Interviewer: The target is a NodB homology domain-containing protein from Bdellovibrio: MKTKSLFFRNDDLGWMPQQFERLLELFRKHELILCTAAIPLYCHDSYKKGAFAADKNVLEIHSHGYSHLDHQTEGKKAEFGSSRTTEAVTHDLTRSLQITRDLFPELYFEAFTPPWNRIEDRFIPVLKEVGFKVLSRDGDKTLPAAGLSEINIHVDVHTSKKGKLTSSGAIWEQVQSNWNSSDLCGVMLHHKHMDDSDFTTLDAFLGEVKAKGIPVLSYREIYEGNRGN

The starting binder is a nanobody: QVQLVESGGGLVQPGGSLRLSCAASGFTISNNLMYWVRQAPGKGPEWLSHMGSYNGNKKYTDSVKGRFTISRDNAKNTLYLQMNSLKPDDTAVYYCVALIKIGTYKFYWGQGTQVTVSS

Here is the predicted structure of the unmutated complex.
């Protein structure tokens, strides 16, 4: 009853690597794990070296689409929307898993975050067929099918239509609201949209999380704790 | 009904060892994140260690690393905490805790077992 938990999903690794390294430094400073959705086509061999391999206790990586391209001609943006054939989607999802796992073999977990948090329902079984274990979207979306877990974020710090959350108190308000219905809250970050004040705000929030002793989990840890359900 | 029952606490001298057990029923521990948490008098809970389904995914807080070992016996549906090199600062009530998704994610707590490290 008193104890709650968090996980952090940062989207769009492959863009703005300096902002990403800055975000990772904050999580390293507070000794908390960051989960990051990486865009396969925008990550390359330079990511195999250096600090990423050394950060396995602070960083977990999963797949973020394939190319992060909007394939819709109308309506809401989606890479894996109604305009695509199953064959094309299967190819892209297969490549997404292969490329991302090969780039980050010690950090990789078989979760999938679709760009814009959108994927057509008919393509969700393809995720399992290709080898993904987890689908990560936003809000209270649910999948009834066994064998593919859904682990969603509920707090959007940087890209909400109502604007960024600009203080640690604002972040806590959203987290505590979600904790009314769940003991686990997912917090979405976007390093590419962070300016200096955003880093200051997040530094304060993460420091408070650490000081309160709140468990922070990875996708692998959440998935393993949910396999029998 | 989810139930967690700790045992094995007691009085031990500094430098001694204890093995805590947590018998689980109503769910399968090998399919869930399992934690040991302690609470000393007048302090908030301290999350000491956890493990998931995979034996290699064990984590420890710095204060117990190298001294405490989390493990489980799947056939008995039982979680263990081996505590070595005990210090007076380890005096606390020790809880077995599970994170389980039934609809939403919820923590389930045992009743706790007292560990007292004193000369």

Numbering each chain sequentially, where do they meet?

Designer: The binder's CDR2 loop faces the target helix carrying Glu221 and Glu224. CDR3 reaches target Asp183, Leu184 and Ile222, while framework tryptophans cover target Thr3 and Pro215. All structures and outcomes here are computed predictions, untested by experiment.

Interviewer: What about serine in place of binder Asn55 and phenylalanine in place of Leu99?

Designer: Asn55 has no stable contact, and Leu99 grazes target Leu217 and Gly225. The pair ranks higher and is kept. Ser55 finds no steady partner, but Phe99 rests against target Leu184 and Leu217, plausibly filling that hydrophobic patch better.

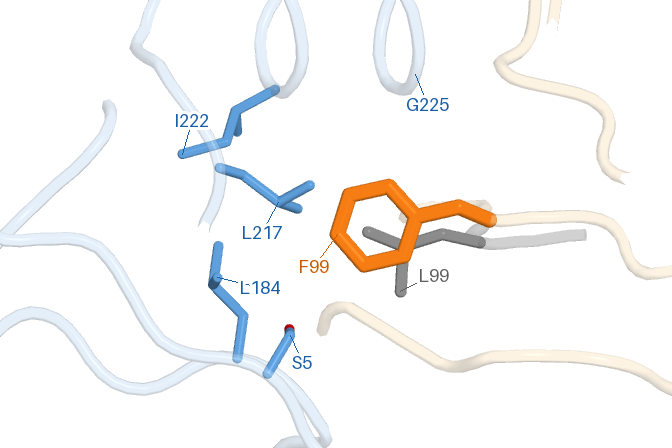
Phenylalanine (orange) in place of Leu99 (gray), near target Leu184 and Leu217 (blue). Throughout, dashed lines are the polar contacts of just the one model drawn; the text follows the consensus of the predictions, so the two can differ.

Interviewer: And glycine in place of Asn32, in CDR1?

Designer: Asn32 brushes target Glu224, Gly225 and Asn229. Glycine scores far above the best design so far and stays. It hardly touches anything itself, but binder Tyr54 gains target Lys133, and binder Tyr105 regains target Asn226. Its flexibility may let neighbouring loops settle.

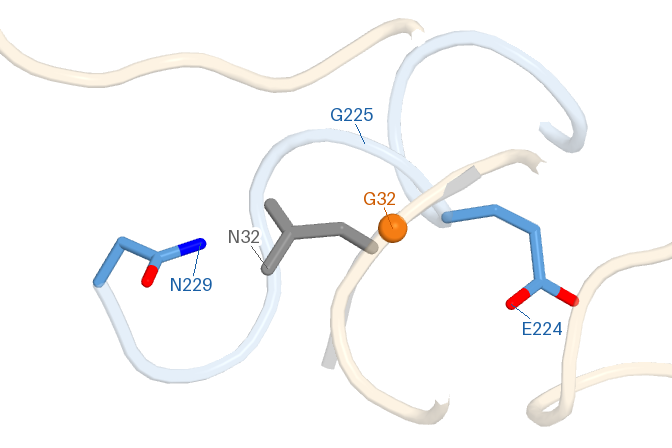
Glycine in place of Asn32, near target Glu224, Gly225 and Asn229.

Interviewer: Serine in place of Thr104, with tyrosine in place of Lys106?

Designer: In CDR3, Thr104 hydrogen-bonds to target Ser181 and Ser182, and Lys106 lies against target Asp183. This step ranks about level and is not kept. Tyr106 reaches target Leu184, Ile222 and Asn226, but binder His50 and Lys59 lose their bonds to target Glu221, perhaps cancelling the gain.

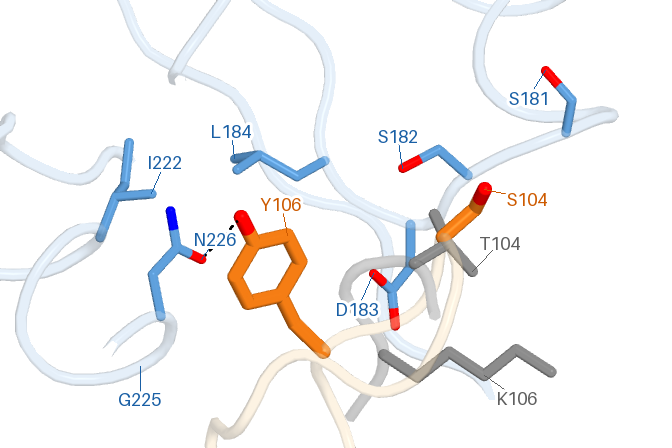
Serine in place of Thr104 and tyrosine in place of Lys106, near target Ser182, Asp183 and Leu184.

Interviewer: How about lysine in place of Asn31 and asparagine in place of Phe107?

Designer: Asn31 skims the target's C-terminal end, while Phe107 covers target Thr3, Ser5 and Asp183. The pair ranks far lower. Asn107 hydrogen-bonds to the target's Thr3 backbone, which probably cannot replace the ring's packing, though Lys31 may also contribute.

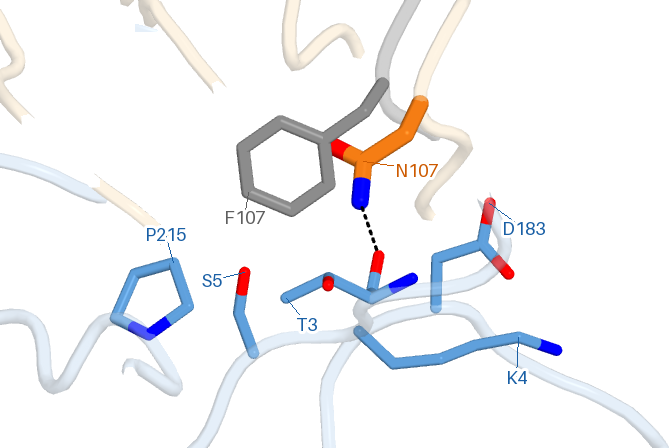
Asparagine in place of Phe107, near target Thr3, Ser5 and Asp183.

Interviewer: Isoleucine in place of Ser53, with tyrosine in place of Phe99?

Designer: Ser53's backbone bonds to target Glu224, and Phe99 sits on the two target leucines. This greatly underperforms in silico, with no reliable binding arrangement. Isoleucine may crowd CDR2, or tyrosine's hydroxyl may suit the hydrophobic patch poorly.

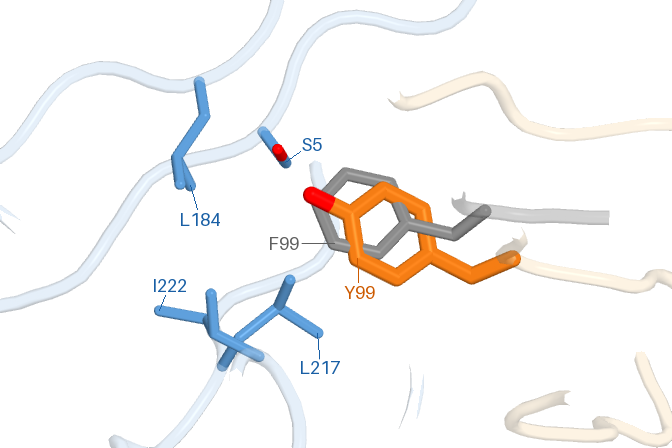
Tyrosine in place of Phe99, near target Leu184 and Leu217.

Interviewer: What does serine in place of Tyr105 do?

Designer: Tyr105 lies across target Leu184, Ile222 and Asn226, with a backbone bond to Asp183. The mutation is expected to reduce affinity. Serine retains only a hydrogen bond to target Asn226, suggesting that nonpolar bulk matters here.

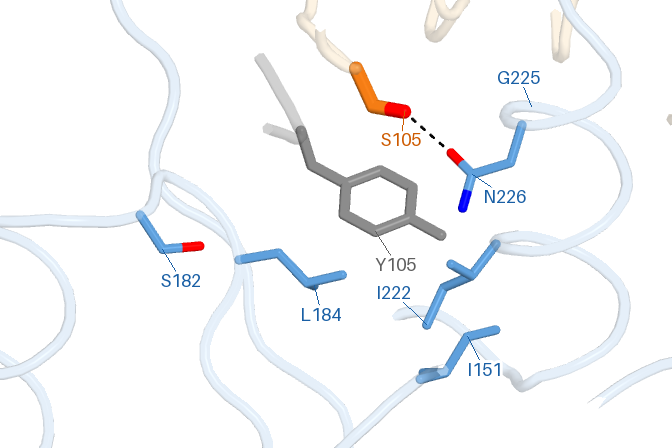
Serine in place of Tyr105, near target Leu184, Ile222 and Asn226.

Interviewer: And leucine in place of Asn31, with lysine in place of Tyr105?

Designer: Asn31 makes only glancing contacts, while Tyr105 has the packing just described. This step scores far below the best design so far, and the binder cannot be placed confidently. A charge beside hydrophobic target residues may be costly, but neither mutation is isolated.

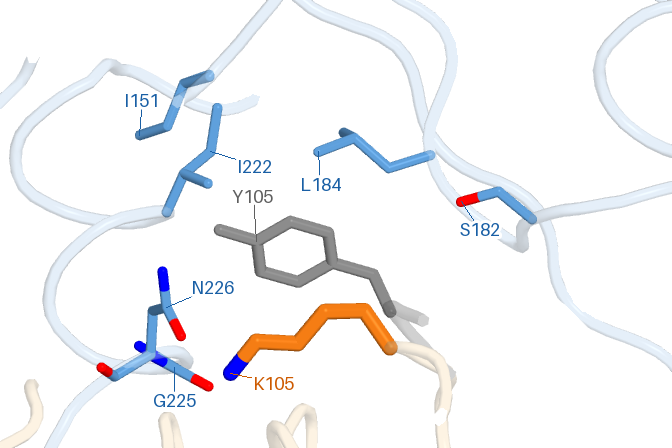
Lysine in place of Tyr105, overlaid on the earlier pose near target Leu184 and Ile222.

Interviewer: Arginine in place of both Tyr54 and Lys106?

Designer: Tyr54 touches target Lys133, Tyr223, Glu224 and Arg227, and Lys106 touches target Asp183. The pair ranks lower. Arg106 forms a salt bridge with that aspartate but approaches target Lys4, while Arg54 sits near target Arg227. Repulsion may outweigh the new bridge.

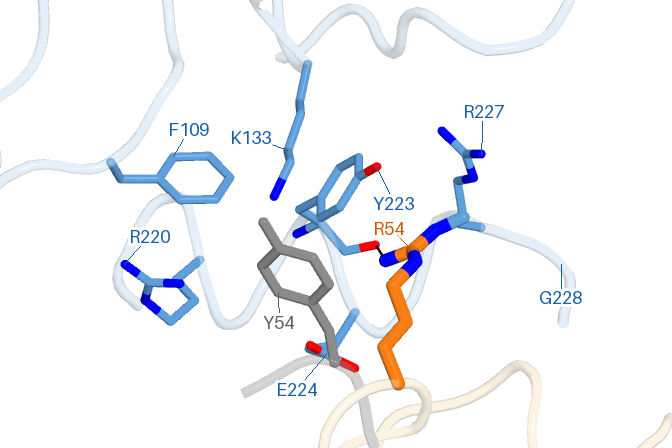
Arginine in place of Tyr54, near target Lys133, Tyr223 and Arg227.

Interviewer: What about isoleucine in place of both Phe27 and Gly32?

Designer: Phe27 has no lasting target contact, and Gly32 grazes target Glu224 and Gly225. The variant underperforms in silico. Neither isoleucine adds packing, and binder Tyr54 and Ser55 lose contacts with target Lys133 and Glu224, respectively. A stiffer CDR1 may disturb CDR2.

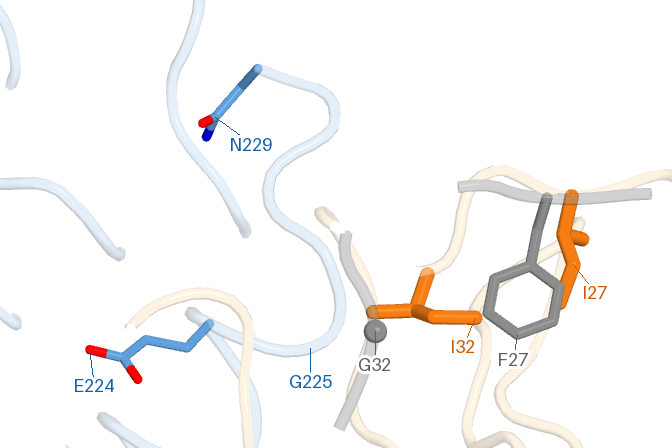
Isoleucine in place of Phe27 and Gly32, with target Glu224 and Gly225.

Interviewer: Valine in place of Ile100, with leucine in place of Tyr105?

Designer: Ile100 rests on target Asn229, and Tyr105 on target Leu184, Ile222 and Asn226. Together the mutations are expected to enhance affinity, and both carry forward. Val100 makes only light contact, Leu105 settles against target Gly225 and Asn226, and binder Ser30 and Ser53 gain hydrogen bonds to target Arg227. Smaller nonpolar side chains may let the other loops approach.

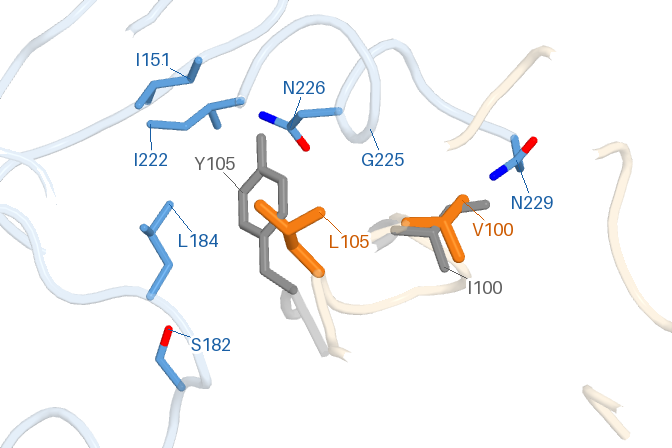
Valine in place of Ile100 and leucine in place of Tyr105, near target Gly225, Asn226 and Asn229.

Interviewer: How about tyrosine in place of Ser55 and arginine in place of Leu105?

Designer: Ser55 now touches target Arg220 and bonds to Glu224 through backbone and side chain. Leu105 covers target Gly225 and Asn226. This ranks far lower, with no dependable pose. Crowding at 55 or charge at 105 could be responsible.

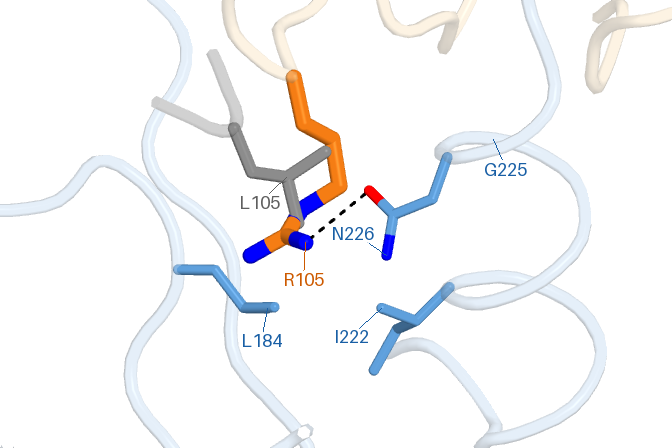
Arginine in place of Leu105, near target Gly225 and Asn226.

Interviewer: Glutamate in place of Lys59, with proline in place of Lys101?

Designer: Lys59 forms a salt bridge with target Glu221, and Lys101's backbone bonds to target Gly225 and Asn229. The pair is expected to reduce affinity sharply, and no convincing complex emerges. Glutamate probably repels target Glu221, and proline has no backbone amide hydrogen to donate.

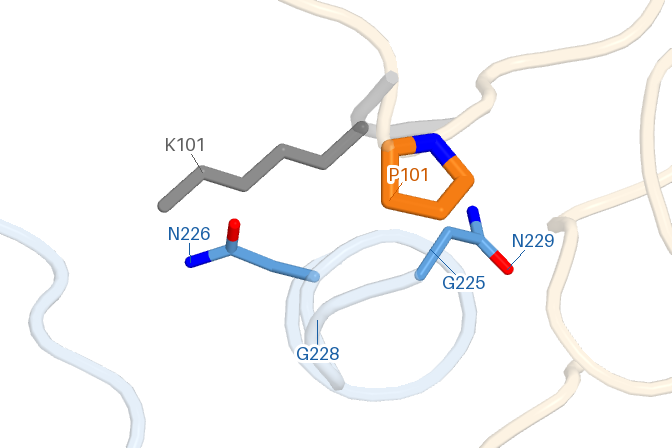
Proline in place of Lys101, overlaid on the earlier pose near target Gly225 and Asn229.

Interviewer: And tyrosine in place of Gly52, with leucine in place of Phe99?

Designer: Gly52 brushes target Glu224, while Phe99 spans target Leu184 and Leu217. This step scores far below the best design so far. Leu99 reaches only target Leu217. Tyr52 meets target Arg220 and Glu221, but the bonds to Arg227 disappear, so its bulk may displace the loops.

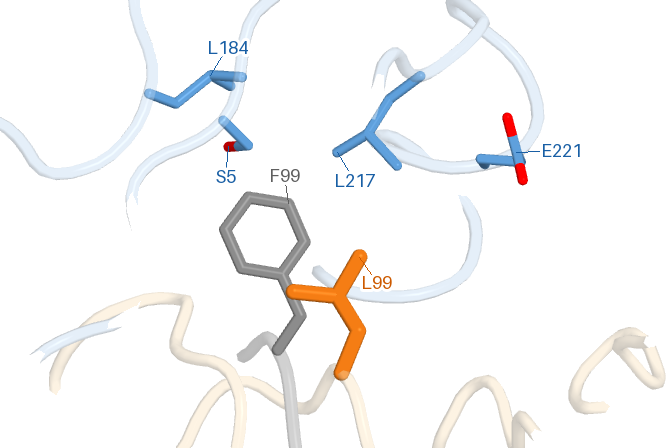
Leucine in place of Phe99, near target Leu184 and Leu217.

Interviewer: Glutamate in place of Tyr54, with arginine in place of Lys106?

Designer: Tyr54 leans on target Lys133 and Tyr223, and Lys106 on target Asp183. The pair ranks lower. Arg106 keeps its position's contact, whereas Glu54 loses the ring's packing and sits near target Glu224, where repulsion is likely.

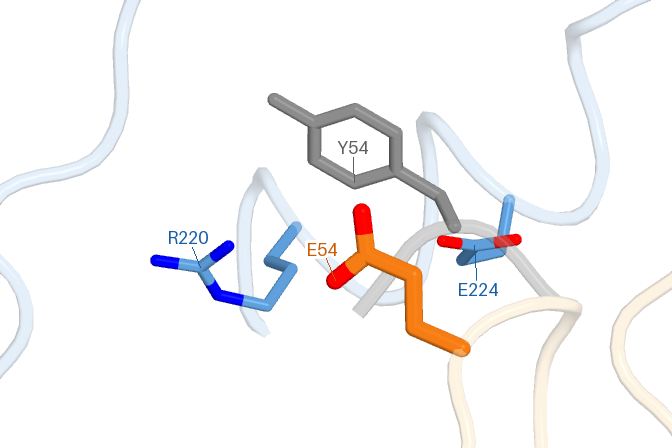
Glutamate in place of Tyr54, with the old binder overlaid on the new pose near target Arg220 and Glu224.

Interviewer: What about aspartate in place of Leu33 and valine in place of Ser55?

Designer: Leu33 lies against target Glu221 and Glu224, and Ser55 bonds to the latter. The variant underperforms heavily in silico, and its placement is uncertain. Aspartate would bring another negative charge to an acidic surface, and valine lacks serine's hydroxyl.

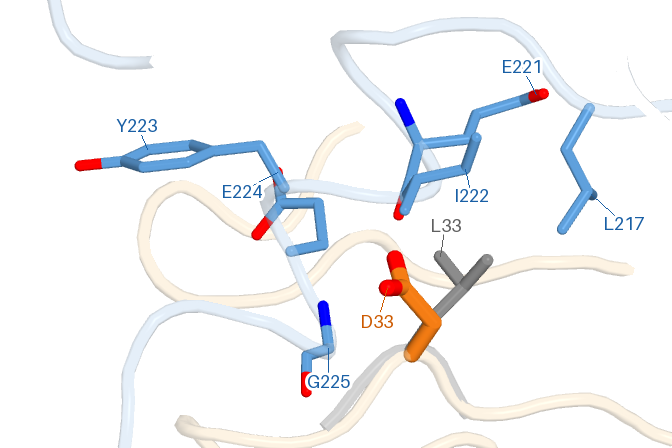
Aspartate in place of Leu33, overlaid on the earlier pose near target Glu221 and Glu224.

Interviewer: Asparagine in place of Gly32, on its own?

Designer: Gly32 still only skims target Glu224 and Gly225. The reversal ranks far lower. Asn32 grazes target Gly228 and Asn229, the binder shifts, and bonds to target Glu224 and Arg227 are lost. This supports an indirect role for glycine through loop shape.

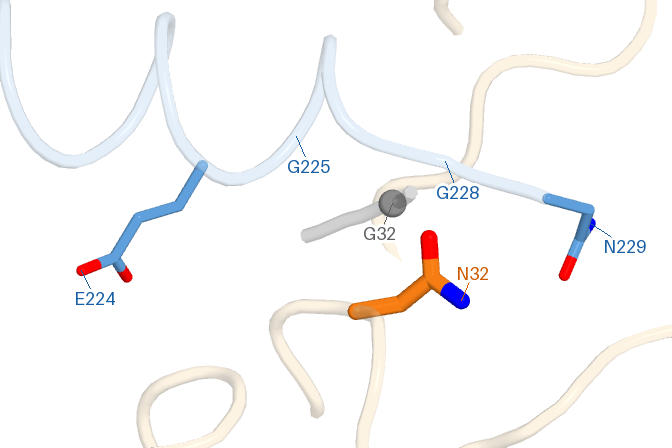
Asparagine in place of Gly32, near target Glu224, Gly228 and Asn229.

Interviewer: Proline in place of Ile102, with arginine in place of Leu105?

Designer: Ile102 lightly touches target Asn229, and Leu105 rests on target Gly225 and Asn226. This scores far below the best design so far, without a trustworthy pose to explain why. Proline may distort CDR3, or charge may again be unwelcome at 105.

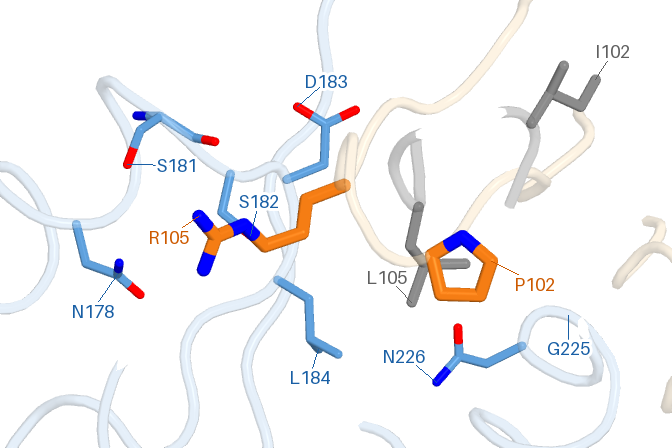
Proline in place of Ile102 and arginine in place of Leu105, overlaid on the earlier pose near target Leu184, Gly225 and Asn226.

Interviewer: Which design ranks highest overall?

Designer: The one carrying Gly32, Ser55, Phe99, Val100 and Leu105, which scores far above the start and has a confidently predicted interface: QVQLVESGGGLVQPGGSLRLSCAASGFTISNGLMYWVRQAPGKGPEWLSHMGSYSGNKKYTDSVKGRFTISRDNAKNTLYLQMNSLKPDDTAVYYCVAFVKIGTLKFYWGQGTQVTVSS

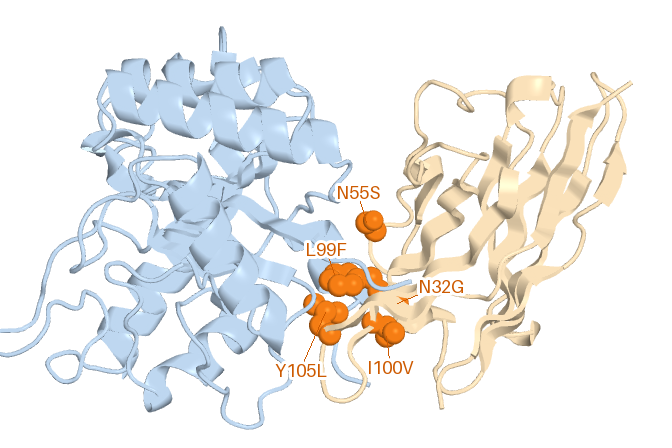
The whole complex, with the target pale blue, the binder pale orange and side chains differing from the start as orange spheres.

Interviewer: So what does this target want from a binder?

Designer: The predictions favor aromatic packing at several sites: binder Phe99 on target Leu184 and Leu217, binder Phe107 on target Thr3, Ser5 and Asp183, binder Tyr54 on target Lys133 and Tyr223, and framework Trp47 on target Thr3 and Pro215. The acidic helix suits polar partners, with binder His50 and Lys59 at target Glu221 and a small Ser55 at target Glu224. The binder also does best with glycine at 32, nonpolar leucine at 105, and a backbone free to hydrogen-bond at 101.

They disfavor asparagine at 32 and serine at 105. Less certainly, because these mutations come in pairs, they argue against charge at 54, positive charge at 105, acids at 33 or 59, added bulk at 52, 53 or 55, polar groups at 99 or 107, and proline at 101 or 102.